Biochemist: The target is a CAP domain-containing protein from Sneathiella.

Target sequence: MDLDTELVKLINIFRETENIPSLTQDASLDTAAAKHAFFMQQNNTLSHVGENDSSFTDRLTAEGVQYLTAAENVALGKPEASEVLTLWSESEPHRATLLDPKYSHVGVALAISPIARNTAGLAFWSASFIQSVPPEDKEKGPQPSSLPNAEEPARHPASPEAVSPINPDPKIEQPAKN

Starting minibinder: MRKVKIPKGWEPLITINLNENTALSIAKRPGASEDDAELALIRQDGEDAEPKMRLIFDDEVPFAI

Computed backbone of the complex, before any changes:
Amino acid sequence: MDLDTELVKLINIFRETENIPSLTQDASLDTAAAKHAFFMQQNNTLSHVGENDSSFTDRLTAEGVQYLTAAENVALGKPEASEVLTLWSESEPHRATLLDPKYSHVGVALAISPIARNTAGLAFWSASFIQSVPPEDKEKGPQPSSLPNAEEPARHPASPEAVSPINPDPKIEQPAKN
Amino acid sequence: MRKVKIPKGWEPLITINLNENTALSIAKRPGASEDDAELALIRQDGEDAEPKMRLIFDDEVPFAI
Repeated sequence: MDLDTELVKLINIFRETENIPSLTQDASLDTAAAKHAFFMQQNNTLSHVGENDSSFTDRLTAEGVQYLTAAENVALGKPEASEVLTLWSESEPHRATLLDPKYSHVGVALAISPIARNTAGLAFWSASFIQSVPPEDKEKGPQPSSLPNAEEPARHPASPEAVSPINPDPKIEQPAKN
Repeated sequence: MRKVKIPKGWEPLITINLNENTALSIAKRPGASEDDAELALIRQDGEDAEPKMRLIFDDEVPFAI
């Protein structure tokens, strides 16, 4: 199972535990997510702002997606779907998006960073969530009414908030373990 | 977005911007092998601030926005 499809499955298991209907994976949302994940990886930047200064809703519109409301979650982490789900579930704004009963469809993608072998690998993840347009209203076109979760970064237990002044001592502080 | 500066005495192999004041970097000392590179968080609280670096373990990733 592809990692992006595995993440959709894990999101839906999480929604099921909260008695919220499952999301349907959508190919146009996957394509928008893939283009943005690739952009983030190419620019080494975790951001809701994408190619050509696009917002996430600009990227959905570019793929022909119609929606009533929409949201976006992004992450930088290992290429492991369970880790990304845990990260988002432990951050209030991201968790709210995962569990929002308004959303009906999801698209997910990742882009793996081509880095040196001294890490486990890094991936940029992008997920887009929409509330679909009812069938009788689809002829009206896109009507964006939501913003991404870009305003508050997720809290990670060992995240940037734990960064302390680093002494300029160049000595190796511990043996390579990873 | 403003990019965080790398502290003196380090050569980055890759630097990933997380926000305007924070980056994740894989960096090494001058003359060291790439196999000796370290994973670090770098924080710079404003363009004029001294950048600060903390070596981290792999399990201190991931990050979200």

Structural biologist: All structures and binding outcomes here are computed rather than measured.

Biochemist: What do P62F and I65R do? The binder's loop residue P62 touches target E83 and L87, and its terminal I65 lies against target L46, S47, H48 and V74.

Structural biologist: They are predicted to impair binding, so the start remains the baseline. F62 adds target G77, while R65 loses S47 and the backbone hydrogen bond to H48. That lost bond may matter, but either substitution could be responsible.

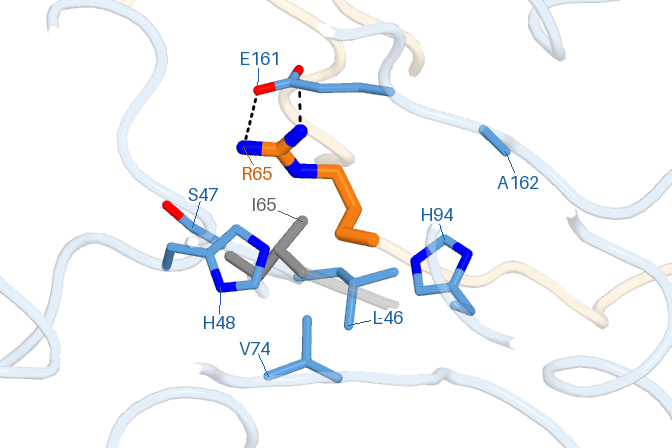
I65R near target L46, H48, V74 and H94, with the old side chain gray, the new one orange and target residues blue. In every panel, a dashed line is a polar contact in that particular model; the text follows the consensus of the predictions, so the two can differ.

Biochemist: And I65R with N17Q? Binder N17 touches target T45 and pairs its backbone with N44 and L46.

Structural biologist: This is a better predicted binder and becomes the baseline. Q17 preserves the pairing, and R65 now keeps the H48 bond while hydrogen-bonding to the backbone of target L46. Since both steps contain R65, its companion substitution seems to make the difference.

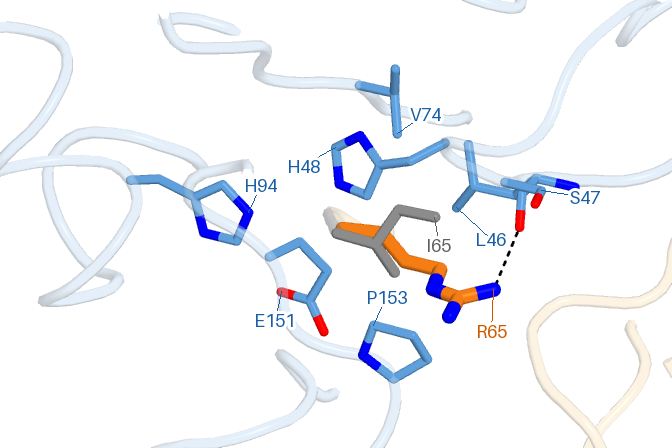
I65R beside target L46, S47, H48, V74 and H94.

Biochemist: What about N19F, L39D and R43N? Of these binder strand residues, only N19 has a steady contact, with target I172.

Structural biologist: A large predicted loss, with no reliable binding arrangement. New charge at 39 or lost charge at 43 might disturb the binder's fold, but the cause is unresolved.

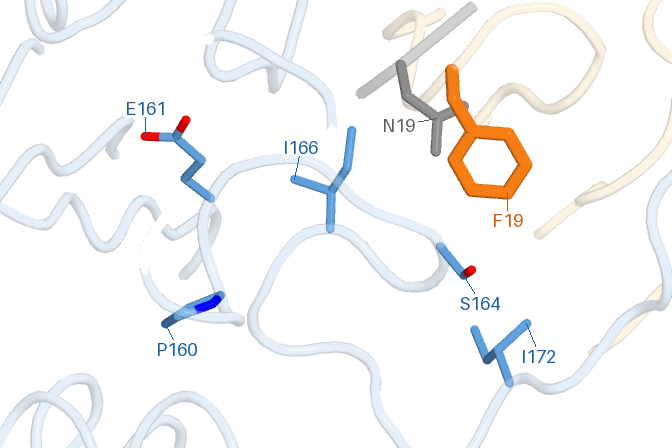
N19F with target P160, E161, I166 and I172.

Biochemist: Next come N19Y, L41P and F63Q. Besides N19's contact, binder L41 grazes target P175, and F63 pairs its backbone with target L76.

Structural biologist: The variant is a much poorer predicted binder and cannot be placed with confidence. Proline removes a backbone hydrogen-bond donor from a strand, though the other substitutions are suspects too.

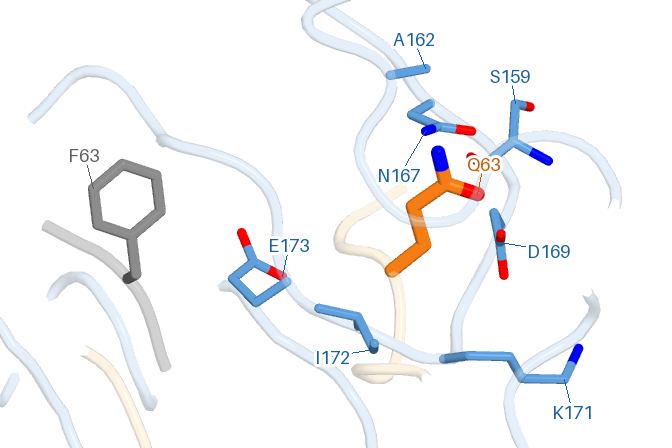
F63Q laid onto the earlier pose, near target A162, N167 and I172.

Biochemist: How do I16H and T22N fare? Binder I16 rests on target N44, L76 and F124, while T22 has no steady partner.

Structural biologist: They are predicted to impair binding severely, leaving the pose uncertain. Polar histidine probably suits the greasy L76 and F124 patch badly, although it is not tested alone.

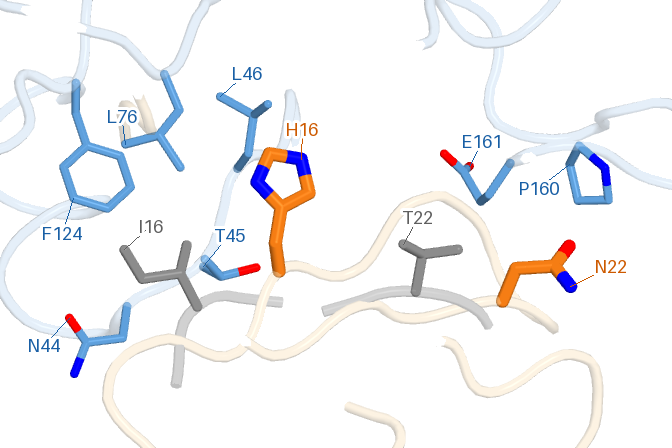
I16H and T22N laid onto the earlier pose, with target N44, L76 and F124.

Biochemist: What of L55W and P62R? Binder L55 makes no steady contact, and P62 still meets target E83 and L87.

Structural biologist: A predicted gain, and both are carried forward. R62 keeps L87, reaches target I166 and forms a salt bridge with E90, while W55 only brushes A176. Arginine's long stem and charged tip suit a leucine beside a glutamate, making it the likelier contributor.

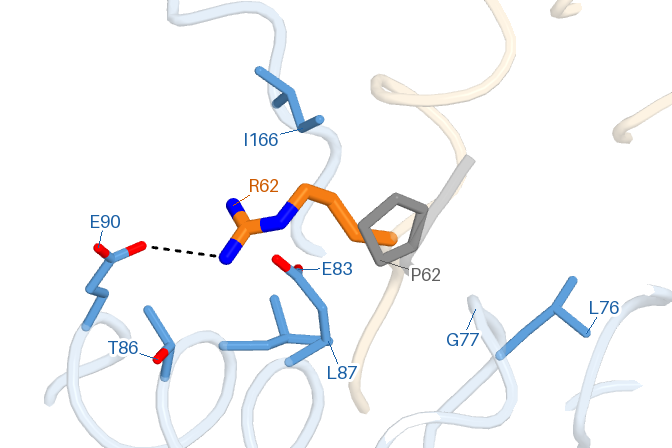
P62R among target E83, L87, E90 and I166.

Biochemist: Then S25V, P30K and E38Q? Only binder E38 meets the target, faintly, at R117.

Structural biologist: The trio is predicted to improve binding and joins the baseline. Their own contacts stay the same, though the pose shifts and binder V61 gains target L76. Valine's preference for strands might help, but the contacts offer no clear explanation.

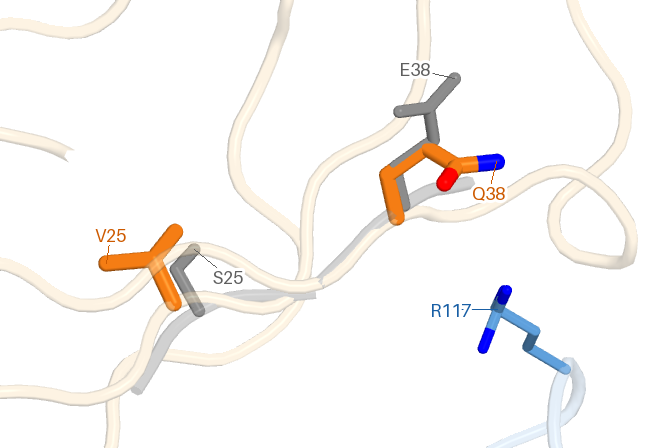
E38Q and S25V, shown with target R117.

Biochemist: What does L39A do alone? By now binder L39 grazes target R117.

Structural biologist: It gives a better predicted binder, our new baseline. A39 still grazes R117, and binder V61 actually loses target L76 and L122 as the pose moves. The contacts don't account for the gain.

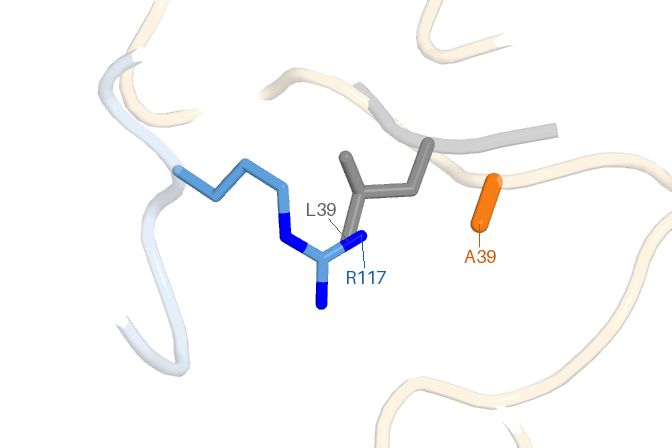
L39A near target R117.

Biochemist: And R54E with F63I? Binder R54 lightly meets target I166 through D169, and F63 lies against target L76 and V163.

Structural biologist: The predicted loss is large. E54 has no steady contact, while I63 keeps its backbone pairing but trades that packing for target L46. Binder I16 also loses target F124. Removing the ring, or reversing a charge near D169, could unsettle the interface.

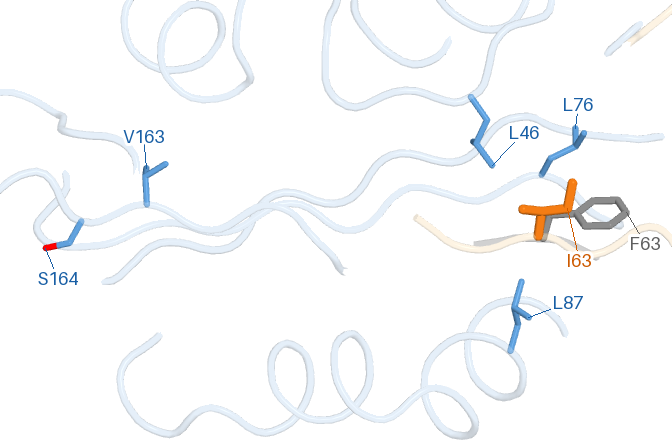
F63I with target L46, L76, L87 and V163.

Biochemist: What about R62K and A64R? Binder R62 bridges to target E90, and A64 nestles against target L87 and H94, pairing its backbone with A162.

Structural biologist: They make a far poorer predicted binder, without a dependable pose. Lysine retains the charge, so I suspect crowding at 64, though the effects cannot be separated.

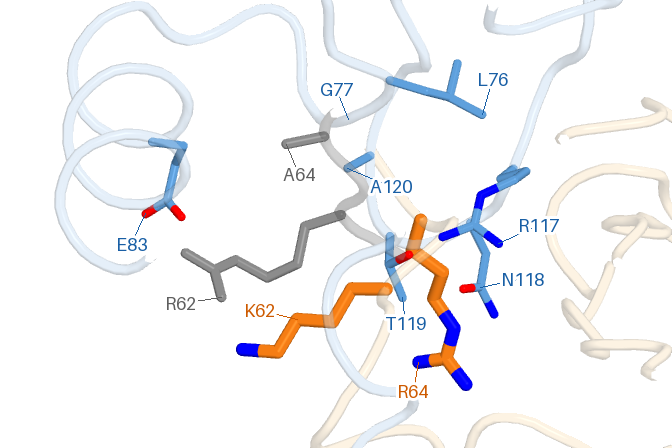
A64R and R62K laid onto the earlier pose, near target L76, E83 and R117.

Biochemist: How about W55F and F63H? Binder W55 now has no steady contact, and F63 sits on target L76 and V163.

Structural biologist: This is predicted to impair binding greatly, and no convincing complex emerges. Histidine keeps a ring but is more polar, perhaps a poor match for those hydrocarbons. W55F could also affect the fold.

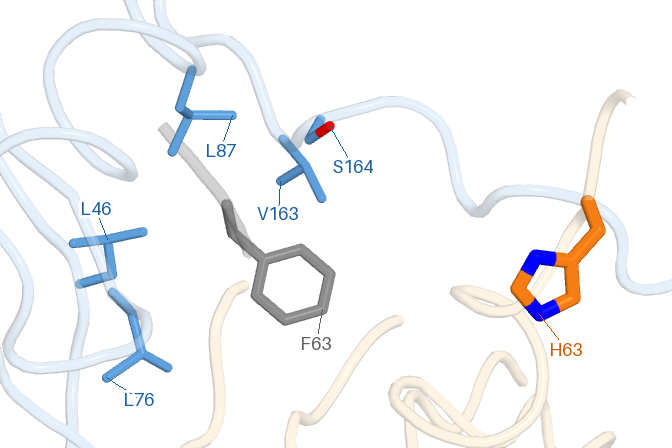
F63H laid onto the earlier pose, beside target L76, L87 and V163.

Biochemist: Next are I16L and A64F, at the binder positions facing target L76 and F124, and L87 and H94, respectively.

Structural biologist: A large predicted loss. L16 keeps the same neighbours. F64 adds target S91, E161 and I166 but loses the A162 pairing, and binder Q17 loses its backbone bonds to target N44 and L46. The bulky ring may lever the binder out of position, so extra contacts need not help.

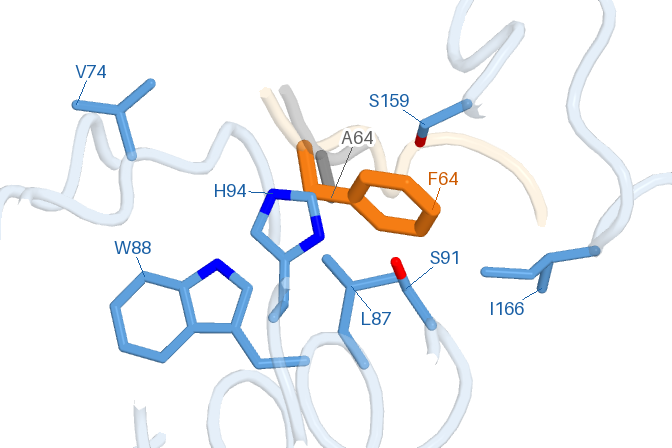
A64F among target L87, W88, S91, H94 and I166.

Biochemist: And I26Q with R65W? Binder I26 leans on target R117, while R65 touches target L46, S47 and E161.

Structural biologist: The pair gives a much poorer predicted binder. W65 retains the hydrogen bonds but loses S47 and E161. Q26 contacts target I115 instead, and binder D58 loses its salt bridge to R117. Weaker charge complementarity at either site could explain it.

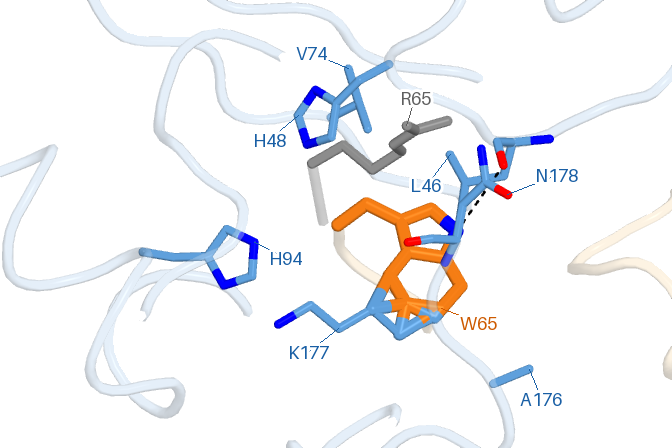
R65W with target L46, H48, V74 and H94.

Biochemist: What about Q17F and F63L? Both original binder residues make backbone pairs, Q17 with target N44 and L46, and F63 with L76.

Structural biologist: They are predicted to impair binding sharply, and the placement becomes unreliable. Every replacement of F63 so far accompanies a large loss, suggesting that its nonpolar ring matters, though none is tested alone.

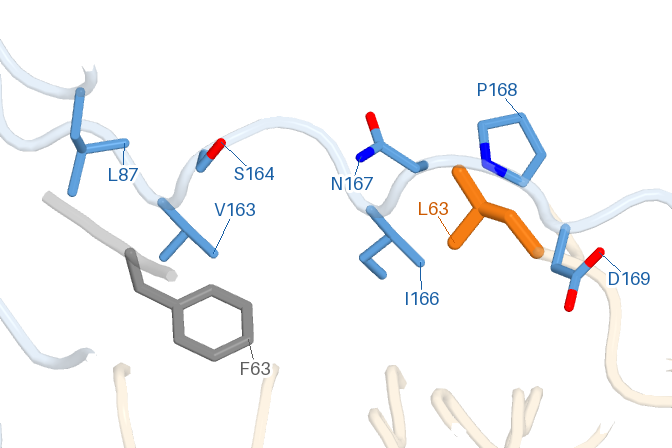
F63L laid onto the earlier pose, near target L87, V163 and I166.

Biochemist: What does I26W do by itself, where the binder's isoleucine meets target R117?

Structural biologist: It brings a large predicted loss. W26 keeps R117 and adds target L122, and binder A37's backbone bonds to R117 in a shifted pose. Considering glutamine too, this strand position may prefer a compact hydrophobic side chain.

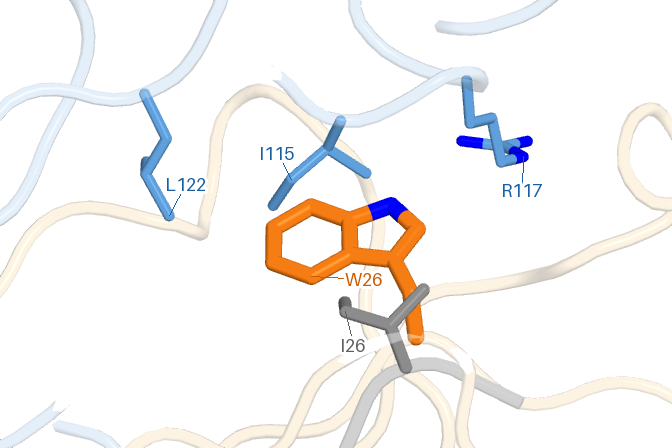
I26W with target I115, R117 and L122, the old binder laid onto the new pose.

Biochemist: And L18P? Binder L18 rests against target L46, next to Q17's backbone pairing.

Structural biologist: That is a far poorer predicted binder. P18 only skims L46, and Q17 loses its bonds to target N44 and L46 and its contact with T45. Proline probably distorts the strand as well as shrinking the hydrophobic contact.

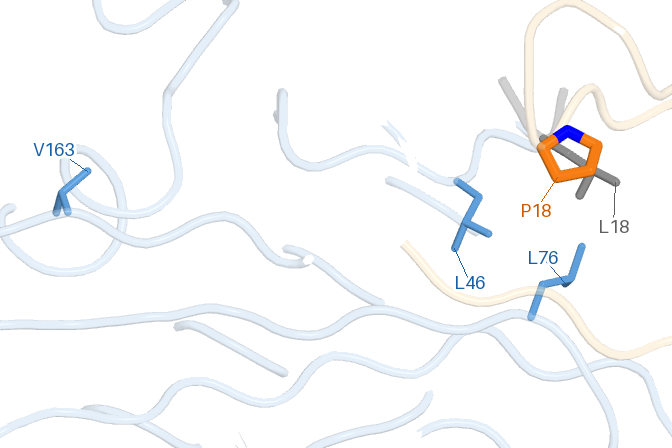
L18P beside target L46, L76 and V163.

Biochemist: Which design comes out best overall?

Structural biologist: The baseline reached with L39A, which also carries N17Q, S25V, P30K, E38Q, L55W, P62R and I65R. It is a far better predicted binder than the start, with a confidently modelled interface.

Final sequence: MRKVKIPKGWEPLITIQLNENTALVIAKRKGASEDDAQAALIRQDGEDAEPKMRWIFDDEVRFAR

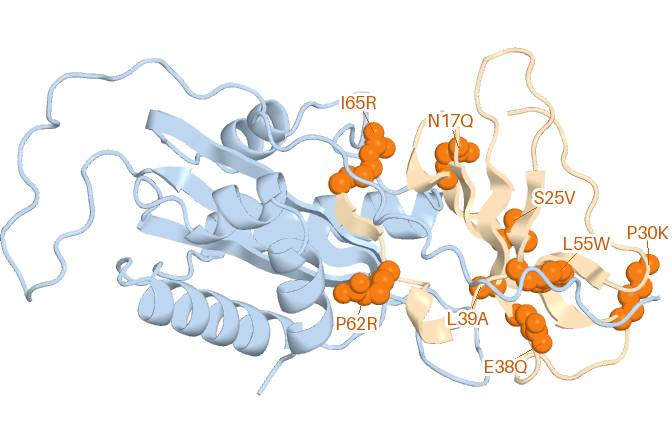
The whole final complex, with the target pale blue, the binder pale orange and side chains that differ from the start as orange spheres.

Biochemist: So what does this target want from a binder?

Structural biologist: The predictions favor backbone pairing from binder Q17 to target N44 and L46, and from binder residues 63 to 65 to target L76, A162 and V74. Around that, they favor hydrophobic side chains: binder I16 on target L76 and F124, L18 on L46, and F63 on L76 and V163. Binder 64 seems best kept small against target L87 and H94, and 26 compact beside target R117. Arginine suits binder 62 and 65, near target E90 and E161, while binder D58 complements R117.

They disfavor proline at binder 18 and tryptophan at 26, both tested alone. Less certainly, they argue against bulk at 64, aromatics at 19, histidine at 16 and replacing F63.